# Designing an antibody Fv against bacterial sorbitol dehydrogenase

Target, sorbitol dehydrogenase: MLLNNKIAVITGAASERGIGRATAACFAAQGARVAILDLDSRAAAHAAQQLGDGHLGLAADVADPQAVSQAVAQILAHYGRIDVLVNNAGITQPVKTLEIGMQDYDRVLDVSLRGTLLMSQAVIPAMRANGGGSIVCLSSVSAQRGGGIFGGPHYSAAKAGVLGLAKAMAREFAPEQIRINSITPA

Starting Fv, each chain numbered sequentially: VH: EVKLVESGGDLVKPGGSLKLSCAASGFTFSDYPMSWVRQTPDKRLEWVATISPDGSRTYYPDSVKGRFTISRDNAKNTLYLQMSSLKSEDTAMYYCARLVVLQSDPEAYWGQGTTVTVSS VL: DIELTQSPSSLTVTAGEKVTMSCKSSQSYSNKDNGYNILTWYQQKPGQPPKLLIYWISNRASGVPDRFTGSGSGRDFTLTISSVQAEDLAVYYCQNQVRLIITFGAGTKLELK

The predicted pose of the binder on its target:
């Protein structure tokens, strides 16, 4: 199995129909133990249980540094290591420029962009202790094209920020065998 | 109801060996890391070993590393501690414990313990 | 690795008094993740195994009365009992966990005058 005995953390993965949940199922089928992070602890626990035995579901707002730190500490207390992080948590909001409220702007950026940074900061020391790891950051074609069907300008800005963040972190941590890539799903 | 029941404690001579067992019930045993913790006669609690949920990773303090081996049989819901080269300072009550506490399962569980006495 | 220092080693108090006990963690790591402790308090009465009292610094376990409060940050943690009752007479241990490595403090014994 491609991920046999690997520990993978996937954010925003409790929703039954999302890319995060599908990724979690794929990783579990390849032998990984998966920790699902989402806002509601019962939904995250249920999603993990549906993957089979040995998976974990935790509540964490990825935009909250203390929640992120506590969630990662608990995953490490449970499994002893983290090998893969998938930064999938994000908010889509297909609202036009003049209709974007500042609270919505802040929340979209905080979850999609700040959340990517905070989660990466939290897992990198554990990956370093293991001699390496892999971080996958979800972006969007909207970041490259400046718009699309699924999000407004603030979503495009956040997803473009994720591309820049992933590139910078990849360069910084490649010498430590921590691979950081972005994926741009349609 | 979660239950952890230790067995195998005995009186042994220095240099001897002993294997402890812990029967687990009331939860999905294979989902959790498991630990052994001992309480010495002076009432100090000392961590002895931890094993990952699938059994692939084990951890020990320096005081027992190389002498003790934690293992698990997930099909039998049983935790083990193989002890060798026993010393008088290994005399203690040995507890089987599920110590990880999660937001969705905010519990920690200890067995009643089994006594190991190392004496000549 | 991490050491936990509990103080005082024992307390003798009058029923109804407020009690505060300390657990201090040694500094083993310079970055946020490696230094983050899952700090736990246990209560142990004679002839019984330890019982979970406080988890994650400040969360009361199920059935733990409101008079028990955990607090702290960084390396300094406290357990407070706002009004000691007779059933609170026990030894209190702090514990941390970093990855799969666990450390206990030496305990604080609470006695009633």
């Amino acid at each position: 199995m491609l991920l046999n005995n690997k520990i993978a953390v996937i954010t925003g993965a409790a929703s039954e129909r999302g890319i995060g949940r599908a990724t979690a199922a794929c990783f579990a089928a390849q032998g990984a133990r998966v920790a699902i992070l989402d806002l509601d602890s019962r939904a995250a626990a249920h999603a993990a249980q549906q993957l089979g035995d040995g998976h974990l579901g935790l509540a964490a707002d990825v935009a909250d540094p203390q929640a992120v730190s506590q969630a990662v500490a608990q995953i490490l207390a449970h499994y002893g290591r983290i090998d893969v992080l998938v930064n999938n948590a994000g908010i889509t909001q297909p609202v036009k420029t003049l209709e974007i409220g500042m609270q919505d702007y802040d929340r979209v950026l905080d979850v999609s962009l700040r959340g990517t940074l905070l989660m990466s900061q939290a897992v990198i020391p554990a990956m370093r202790a293991n001699g390496g790891g892999s971080i996958v950051c979800l972006s969007s074609v909207s970041a490259q094209r400046g718009g699309g069907i699924f999000g407004g300008p603030h979503y495009s800005a956040a997803k473009a920020g994720v591309l820049g963040l992933a590139k910078a972190m990849a360069r910084e941590f490649a010498p430590e065998q921590i691979r950081i890539n972005s994926i741009t799903p349609a | 109801e979660v239950k952890l029941v230790e067995s195998g404690g005995d009186l042994v001579k220095p240099g001897g060996s002993l294997k402890l067992s812990c029967a687990a019930s009331g939860f999905t045993f294979s989902d959790y890391p498991m630990s052994w913790v001992r309480q010495t006669p002076d009432k100090r609690l000392e961590w002895v070993a931890t094993i990952s949920p699938d059994g692939s990773r084990t951890y020990y303090p320096d005081s027992v590393k190389g002498r003790f081996t934690i293992s698990r049989d997930n099909a039998k819901n049983t935790l083990y501690l193989q002890m060798s080269s026993l010393k008088s300072e290994d005399t203690a009550m040995y507890y089987c414990a599920r110590l990880v506490v999660l937001q969705s399962d905010p519990e920690a569980y200890w067995g009643q313990g089994t006594t190991v006495t190392v004496s000549s | 690795d991490i050491e936990l220092t509990q103080s005082p080693s024992s307390l003798t108090v009058t029923a109804g008094e407020k009690v505060t006990m300390s657990c201090k963690s040694s500094q083993s790591y310079s970055n946020k993740d490696n230094g983050y402790n899952i700090l736990t308090w246990y209560q142990q009465k004679p002839g019984q195994p330890p019982k979970l009292l406080i988890y994650w610094i400040s969360n009361r376990a199920s059935g733990v009365p409101d008079r028990f409060t955990g607090s702290g940050s960084g390396r300094d943690f406290t357990l407070t009992i706002s009004s000691v009752q007779a059933e609170d007479l026990a030894v209190y241990y702090c514990q941390n966990q970093v990855r799969l490595i666990i450390t206990f403090g030496a305990g604080t014994k609470l006695e009633l005058k």

All structures and effects on binding are computed, and none has been tested experimentally.

1. VH S104, in CDR-H3, makes no lasting target contact, while VL L100, in CDR-L3, rests on target Y79 and G80. Should VH S104N + VL L100H be expected to gain binding? Yes, a gain is predicted, and this becomes the working design. The asparagine grazes target S41, A45 and G57, and the histidine grazes L76 and G80. Elsewhere, VH D54 forms a salt bridge with target R33, which may matter more than these light contacts.

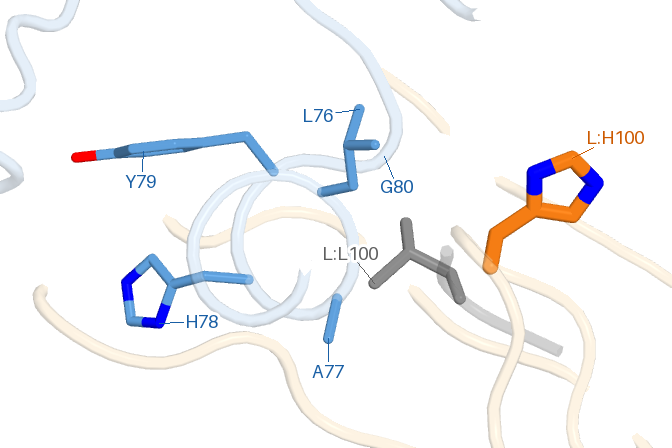
VL L100H beside target L76 through G80, with the old side chain gray, the new one orange and target residues blue. Throughout, dashed lines are the polar contacts of just the one model drawn; the text follows the consensus of the predictions, so the two can differ.

2. VH P106, in CDR-H3, has no stable target contact, and VL H100 brushes target L76 and G80. How should VH P106R + VL H100L rank against the working design? Far below it in predicted binding, so the pair is dropped. No reliable bound structure emerges. The starting design tolerated this leucine, so losing a loop-stiffening proline is a plausible but unproven cause.

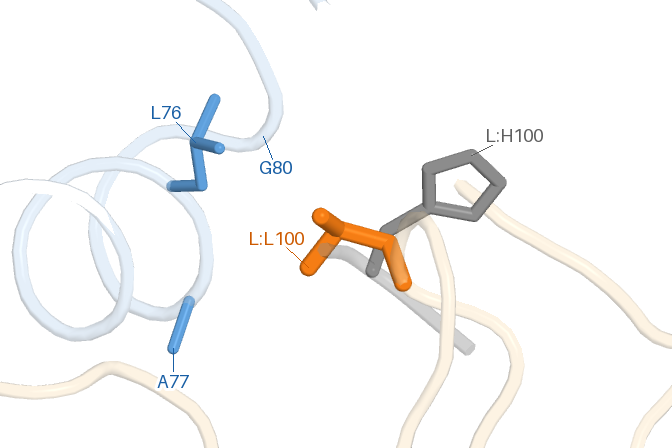
VL H100L, laid onto the earlier design's pose, near target L76, A77 and G80.

3. VL Y29, in CDR-L1, does not engage the target, while VL Q97, in CDR-L3, lies against target A77 and hydrogen-bonds to its backbone. Will the target be bound less tightly after VL Y29S + Q97R? Yes, less tightly by prediction, and neither is kept. The serine also makes no lasting contact. The arginine still touches A77 but loses the hydrogen bond, suggesting that the shorter, neutral amide fits better.

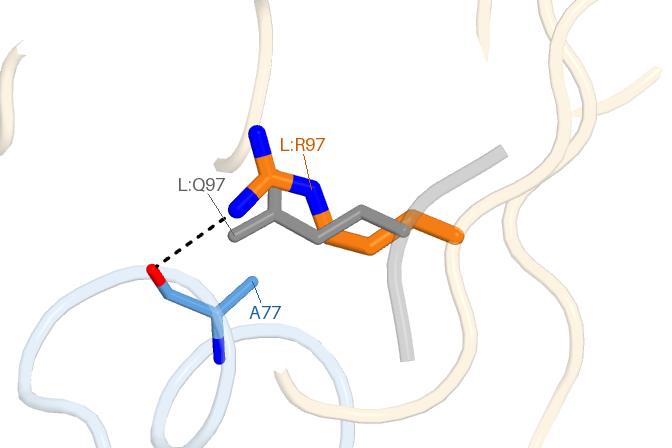
VL Q97R beside target A77.

4. In CDR-H3, VH V100 sits against target A77 and H78, and VH V101 skims target Q74. True or false: VH V100A + V101I would outperform the working design. True, it is predicted to bind better and takes over that role. The alanine withdraws, while the isoleucine covers Q74, A77 and H78, and VH Q103 gains hydrogen bonds to target Q70 and Q74. Shifting hydrophobic bulk along by one position probably seats the loop better on this helix.

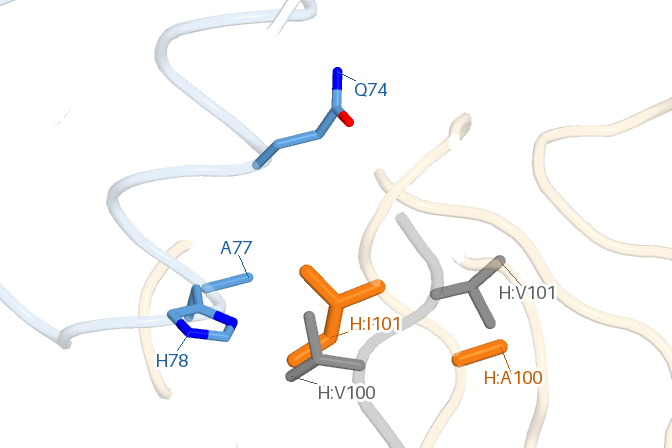
VH V100A + V101I near target Q74, A77 and H78.

5. In CDR-H2, VH S56 touches target N5. VH R57 hydrogen-bonds to the N5 backbone but lies against the similarly charged target R81. Does VH S56Y + R57W improve binding? Yes, an improvement is predicted, making this the working design. The tyrosine stays on N5, and the tryptophan preserves the hydrogen bond while contacting target I7 and R81. Less charge repulsion and more buried surface could explain the gain, though the mutations are not tested separately.

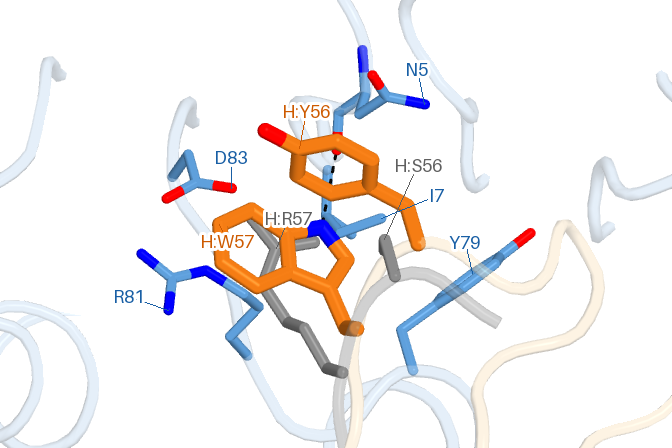
VH S56Y + R57W near target N5, I7, Y79, R81 and D83.

6. In CDR-L1, VL G35 has no lasting contact, and VL Y36 brushes target S69 and A73. Would VL G35R + Y36F be a step backward? No, predicted binding stands about still, and the working design stays. The arginine finds no partner, and the phenylalanine settles against S69 and A73, suggesting that the tyrosine hydroxyl contributes little.

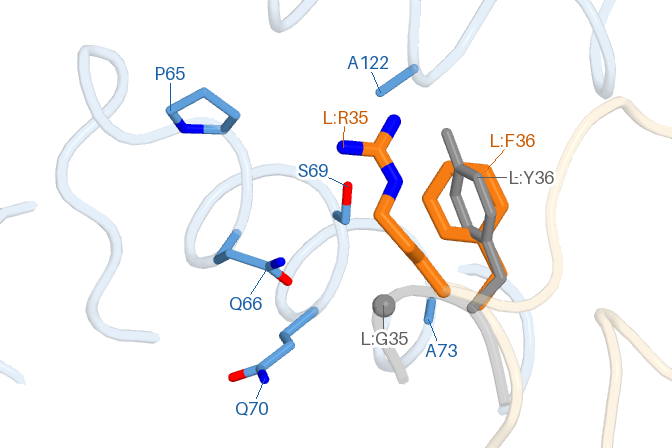
VL G35R + Y36F near target Q66, S69, Q70 and A73.

7. VH Y56 rests on target N5, and VL I38, in CDR-L1, lightly contacts target A73, Q74 and A77. Should VH Y56R + VL I38Q count as a gain in binding? No, the model shows a loss, and both are discarded. The arginine keeps the N5 contact and the glutamine meets A73, but VH S30 and D31 lose hydrogen bonds to target D53 and G54. A polar amide may suit this alanine-rich surface poorly, though either mutation could be responsible.

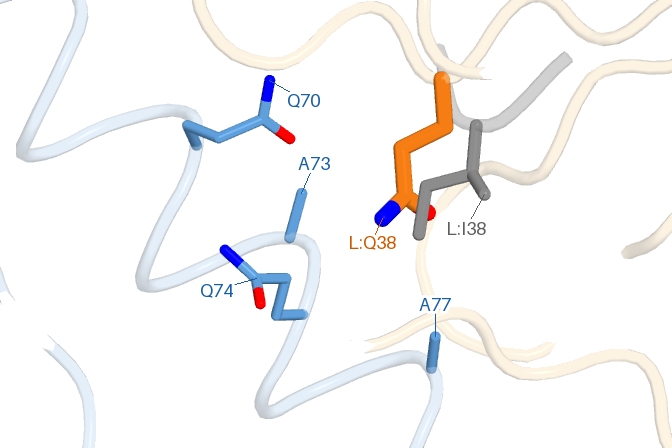
VL I38Q near target Q70, A73, Q74 and A77.

8. VH P53, in CDR-H2, nestles against target H78 and Y79, and VL H100 skims target L76 and G80. Where should VH P53Q + VL H100A rank? Below the working design in predicted binding, so it is set aside. The glutamine hydrogen-bonds to H78 and touches Y79, while the alanine only grazes G80. The binder shifts, and VH S30 and D31 lose their hydrogen bonds to target D53 and G54. The compact proline may fit better than a longer polar side chain.

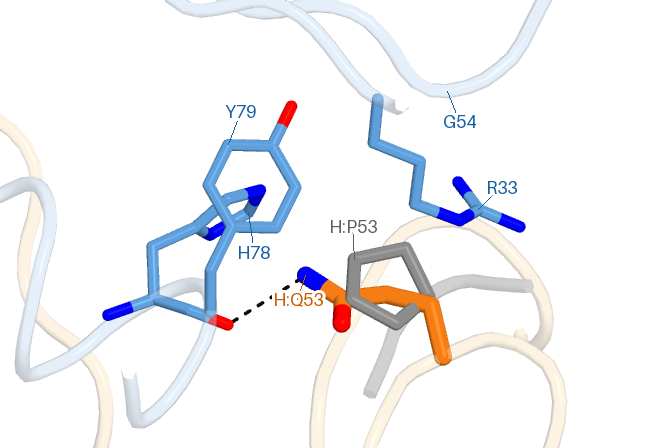
VH P53Q near target R33, G54, H78 and Y79.

9. VH Y56 lies on target N5, and VL Q97 hydrogen-bonds to the target A77 backbone. Will binding be looser after VH Y56S + VL Q97R? Yes, it is computed to be looser, and neither is retained. The serine leaves N5, the arginine again lacks the A77 hydrogen bond, and the salt bridge from VH D54 to target R33 disappears. This repeats the pattern of design 3, pointing toward Q97R without isolating it.

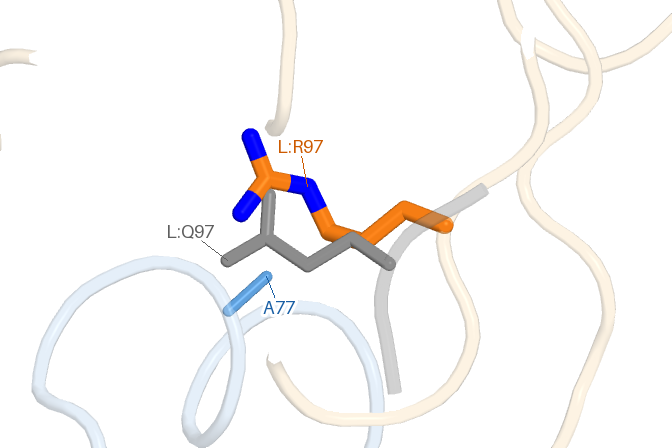
VL Q97R against target A77.

10. VH D31, in CDR-H1, hydrogen-bonds with target G54 and H78 but sits near the like charge of target D53. VL I38 brushes target A73, Q74 and A77. True or false: VH D31E + VL I38W would beat the working design. False, they are predicted roughly to tie, so nothing is adopted. Glutamate retains both the bonds and the charge conflict. The tryptophan reaches target S69 and Q70, but VH W57 leaves target I7, so gains and losses may cancel.

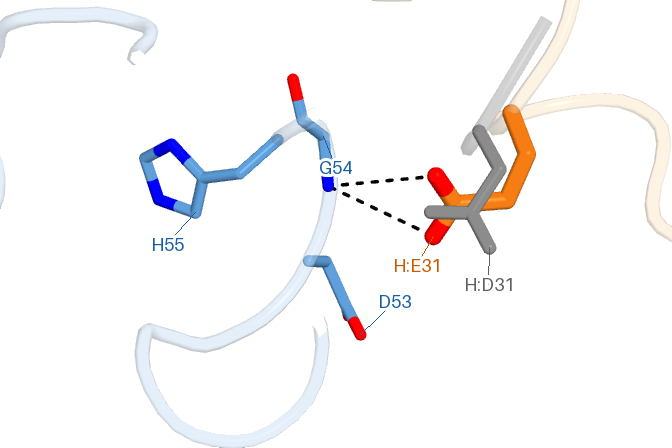
VH D31E near target D53, G54 and H55.

11. VH Y59, in CDR-H2, covers target Y79 and G80 and hydrogen-bonds to the Y79 backbone. VL Y36 grazes target S69 and A73. Is VH Y59L + VL Y36R an improvement? No, predicted binding regresses, and the pair is dropped. The arginine reaches target Q70, but the leucine loses contact, and VH W57 loses its hydrogen bond to target N5. Leucine lacks tyrosine's reach and hydroxyl, which may loosen CDR-H2.

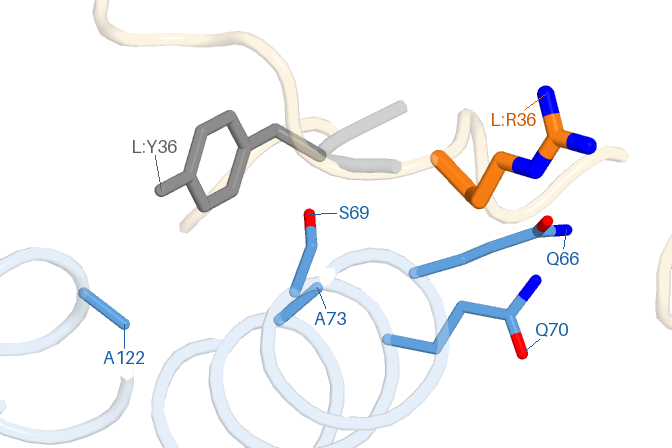
VL Y36R near target Q66, S69, Q70 and A73.

12. VH P33, in CDR-H1, presses against target H78, and VH Y56 against target N5. Would VH P33K + Y56F set the binder back? Yes, predicted binding worsens sharply, and both are rejected. The complex cannot be modelled with confidence. Phenylalanine removes only a hydroxyl, so crowding a long, charged lysine against H78 seems the likelier problem.

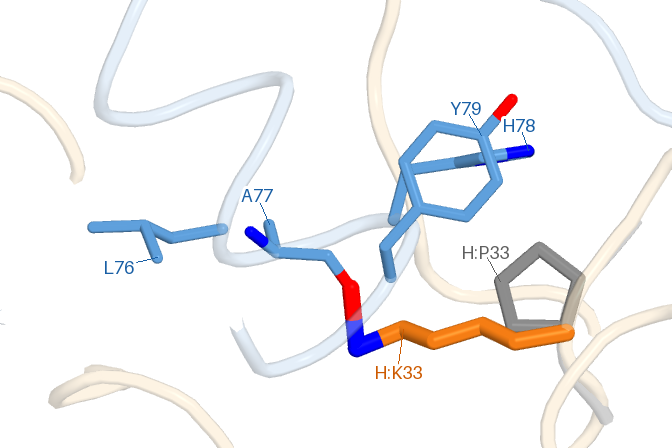
VH P33K near target L76, A77, H78 and Y79.

13. VH P33 contacts target H78, and VH N104 now hydrogen-bonds to target S41. Should VH P33D + N104Y be considered a gain? No, a large loss of binding is predicted, and the working design stands. Again there is no dependable structure. Taken with design 12, this suggests that position 33 tolerates neither charge, although the bulky tyrosine could also interfere.

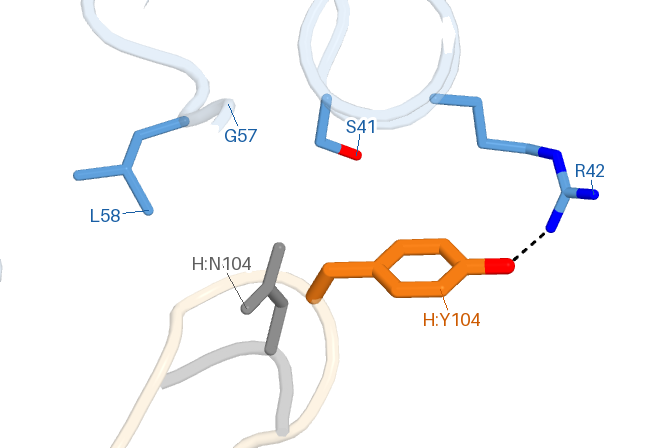
VH N104Y near target S41, R42, G57 and L58.

14. VH D54, in CDR-H2, forms a salt bridge with target R33, and VL Y36 lightly touches target S69 and A73. How should VH D54F + VL Y36K rank? Far below the working design in predicted binding, so neither is kept. The phenylalanine contacts target R33, D53 and G54 but cannot form a salt bridge, and the lysine makes no lasting contact. VH W57 and Y59 also lose packing. The missing charge pair probably contributes.

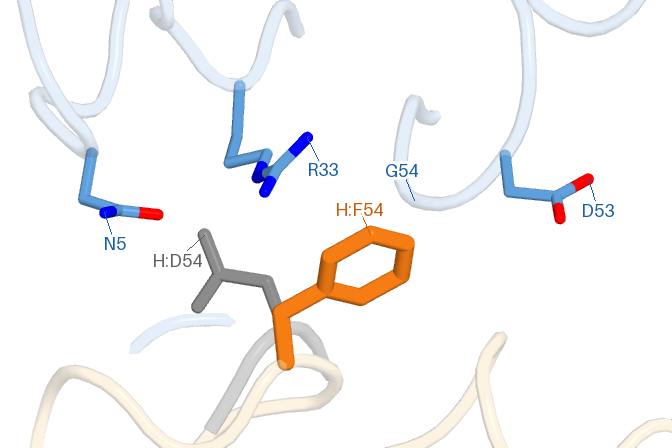
VH D54F near target N5, R33, D53 and G54.

15. VH L102, in CDR-H3, lies against target L56 and Q74, while VL N34, in CDR-L1, has no stable contact. Will the target be held less tightly after VH L102Y + VL N34R? No, about equally tightly by prediction, and the working design remains. The tyrosine instead touches and hydrogen-bonds to target H78, and the arginine finds no partner. VH S30 and D31 lose their bonds to target D53 and G54, so those losses alone may not explain designs 7 and 8.

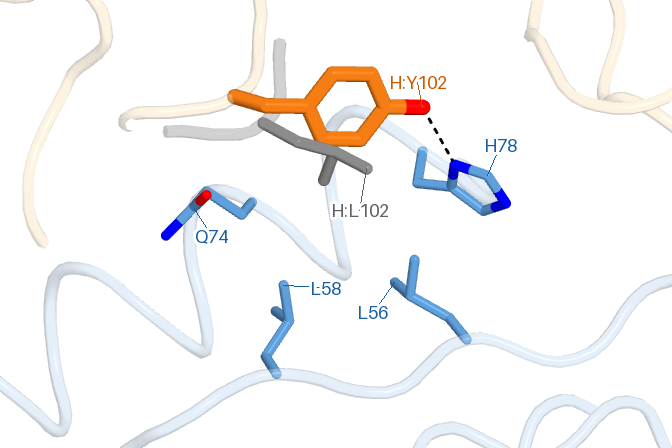
VH L102Y near target L56, L58, Q74 and H78.

The best overall is design 5, which carries VH S56Y + R57W + V100A + V101I + S104N and VL L100H. Its modelled interface is confident, and it is predicted to bind far better than the start.

Final sequence: VH: EVKLVESGGDLVKPGGSLKLSCAASGFTFSDYPMSWVRQTPDKRLEWVATISPDGYWTYYPDSVKGRFTISRDNAKNTLYLQMSSLKSEDTAMYYCARLAILQNDPEAYWGQGTTVTVSS VL: DIELTQSPSSLTVTAGEKVTMSCKSSQSYSNKDNGYNILTWYQQKPGQPPKLLIYWISNRASGVPDRFTGSGSGRDFTLTISSVQAEDLAVYYCQNQVRHIITFGAGTKLELK

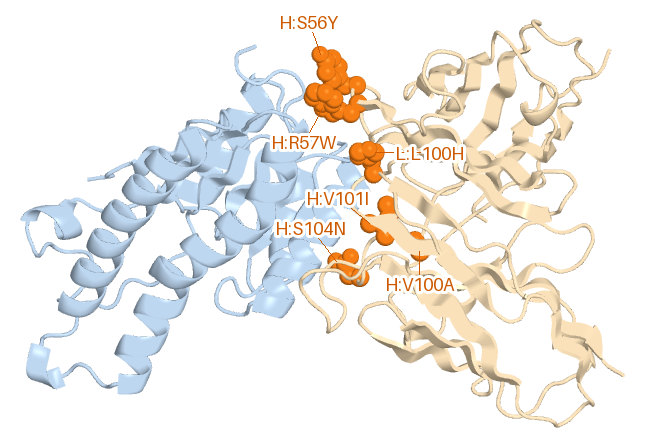
The whole final complex, with the target pale blue, the binder pale orange and side chains that differ from the start as orange spheres.

The predictions favor a binder that grips the target helix around Q70, Q74, A77 and H78, along with the adjoining Y79 and G80. That means compact prolines at VH 33 and 53, a small residue at VH 100 beside isoleucine at 101, and aromatics at VH 56, 57 and 59 spanning target N5, I7, Y79 and R81. They also favor well-placed polar partners: VH D54 for target R33, VH Q103 for Q70 and Q74, VH N104 for S41, and VL Q97 for the A77 backbone.

Because mutations come in pairs, these preferences are inferences. The changes to avoid appear to be charge at VH 33, arginine at VL 97, and loss of VH D54, Y59 or P106. CDR-L1 accepts some substitutions, but none tried there accompanies a predicted gain.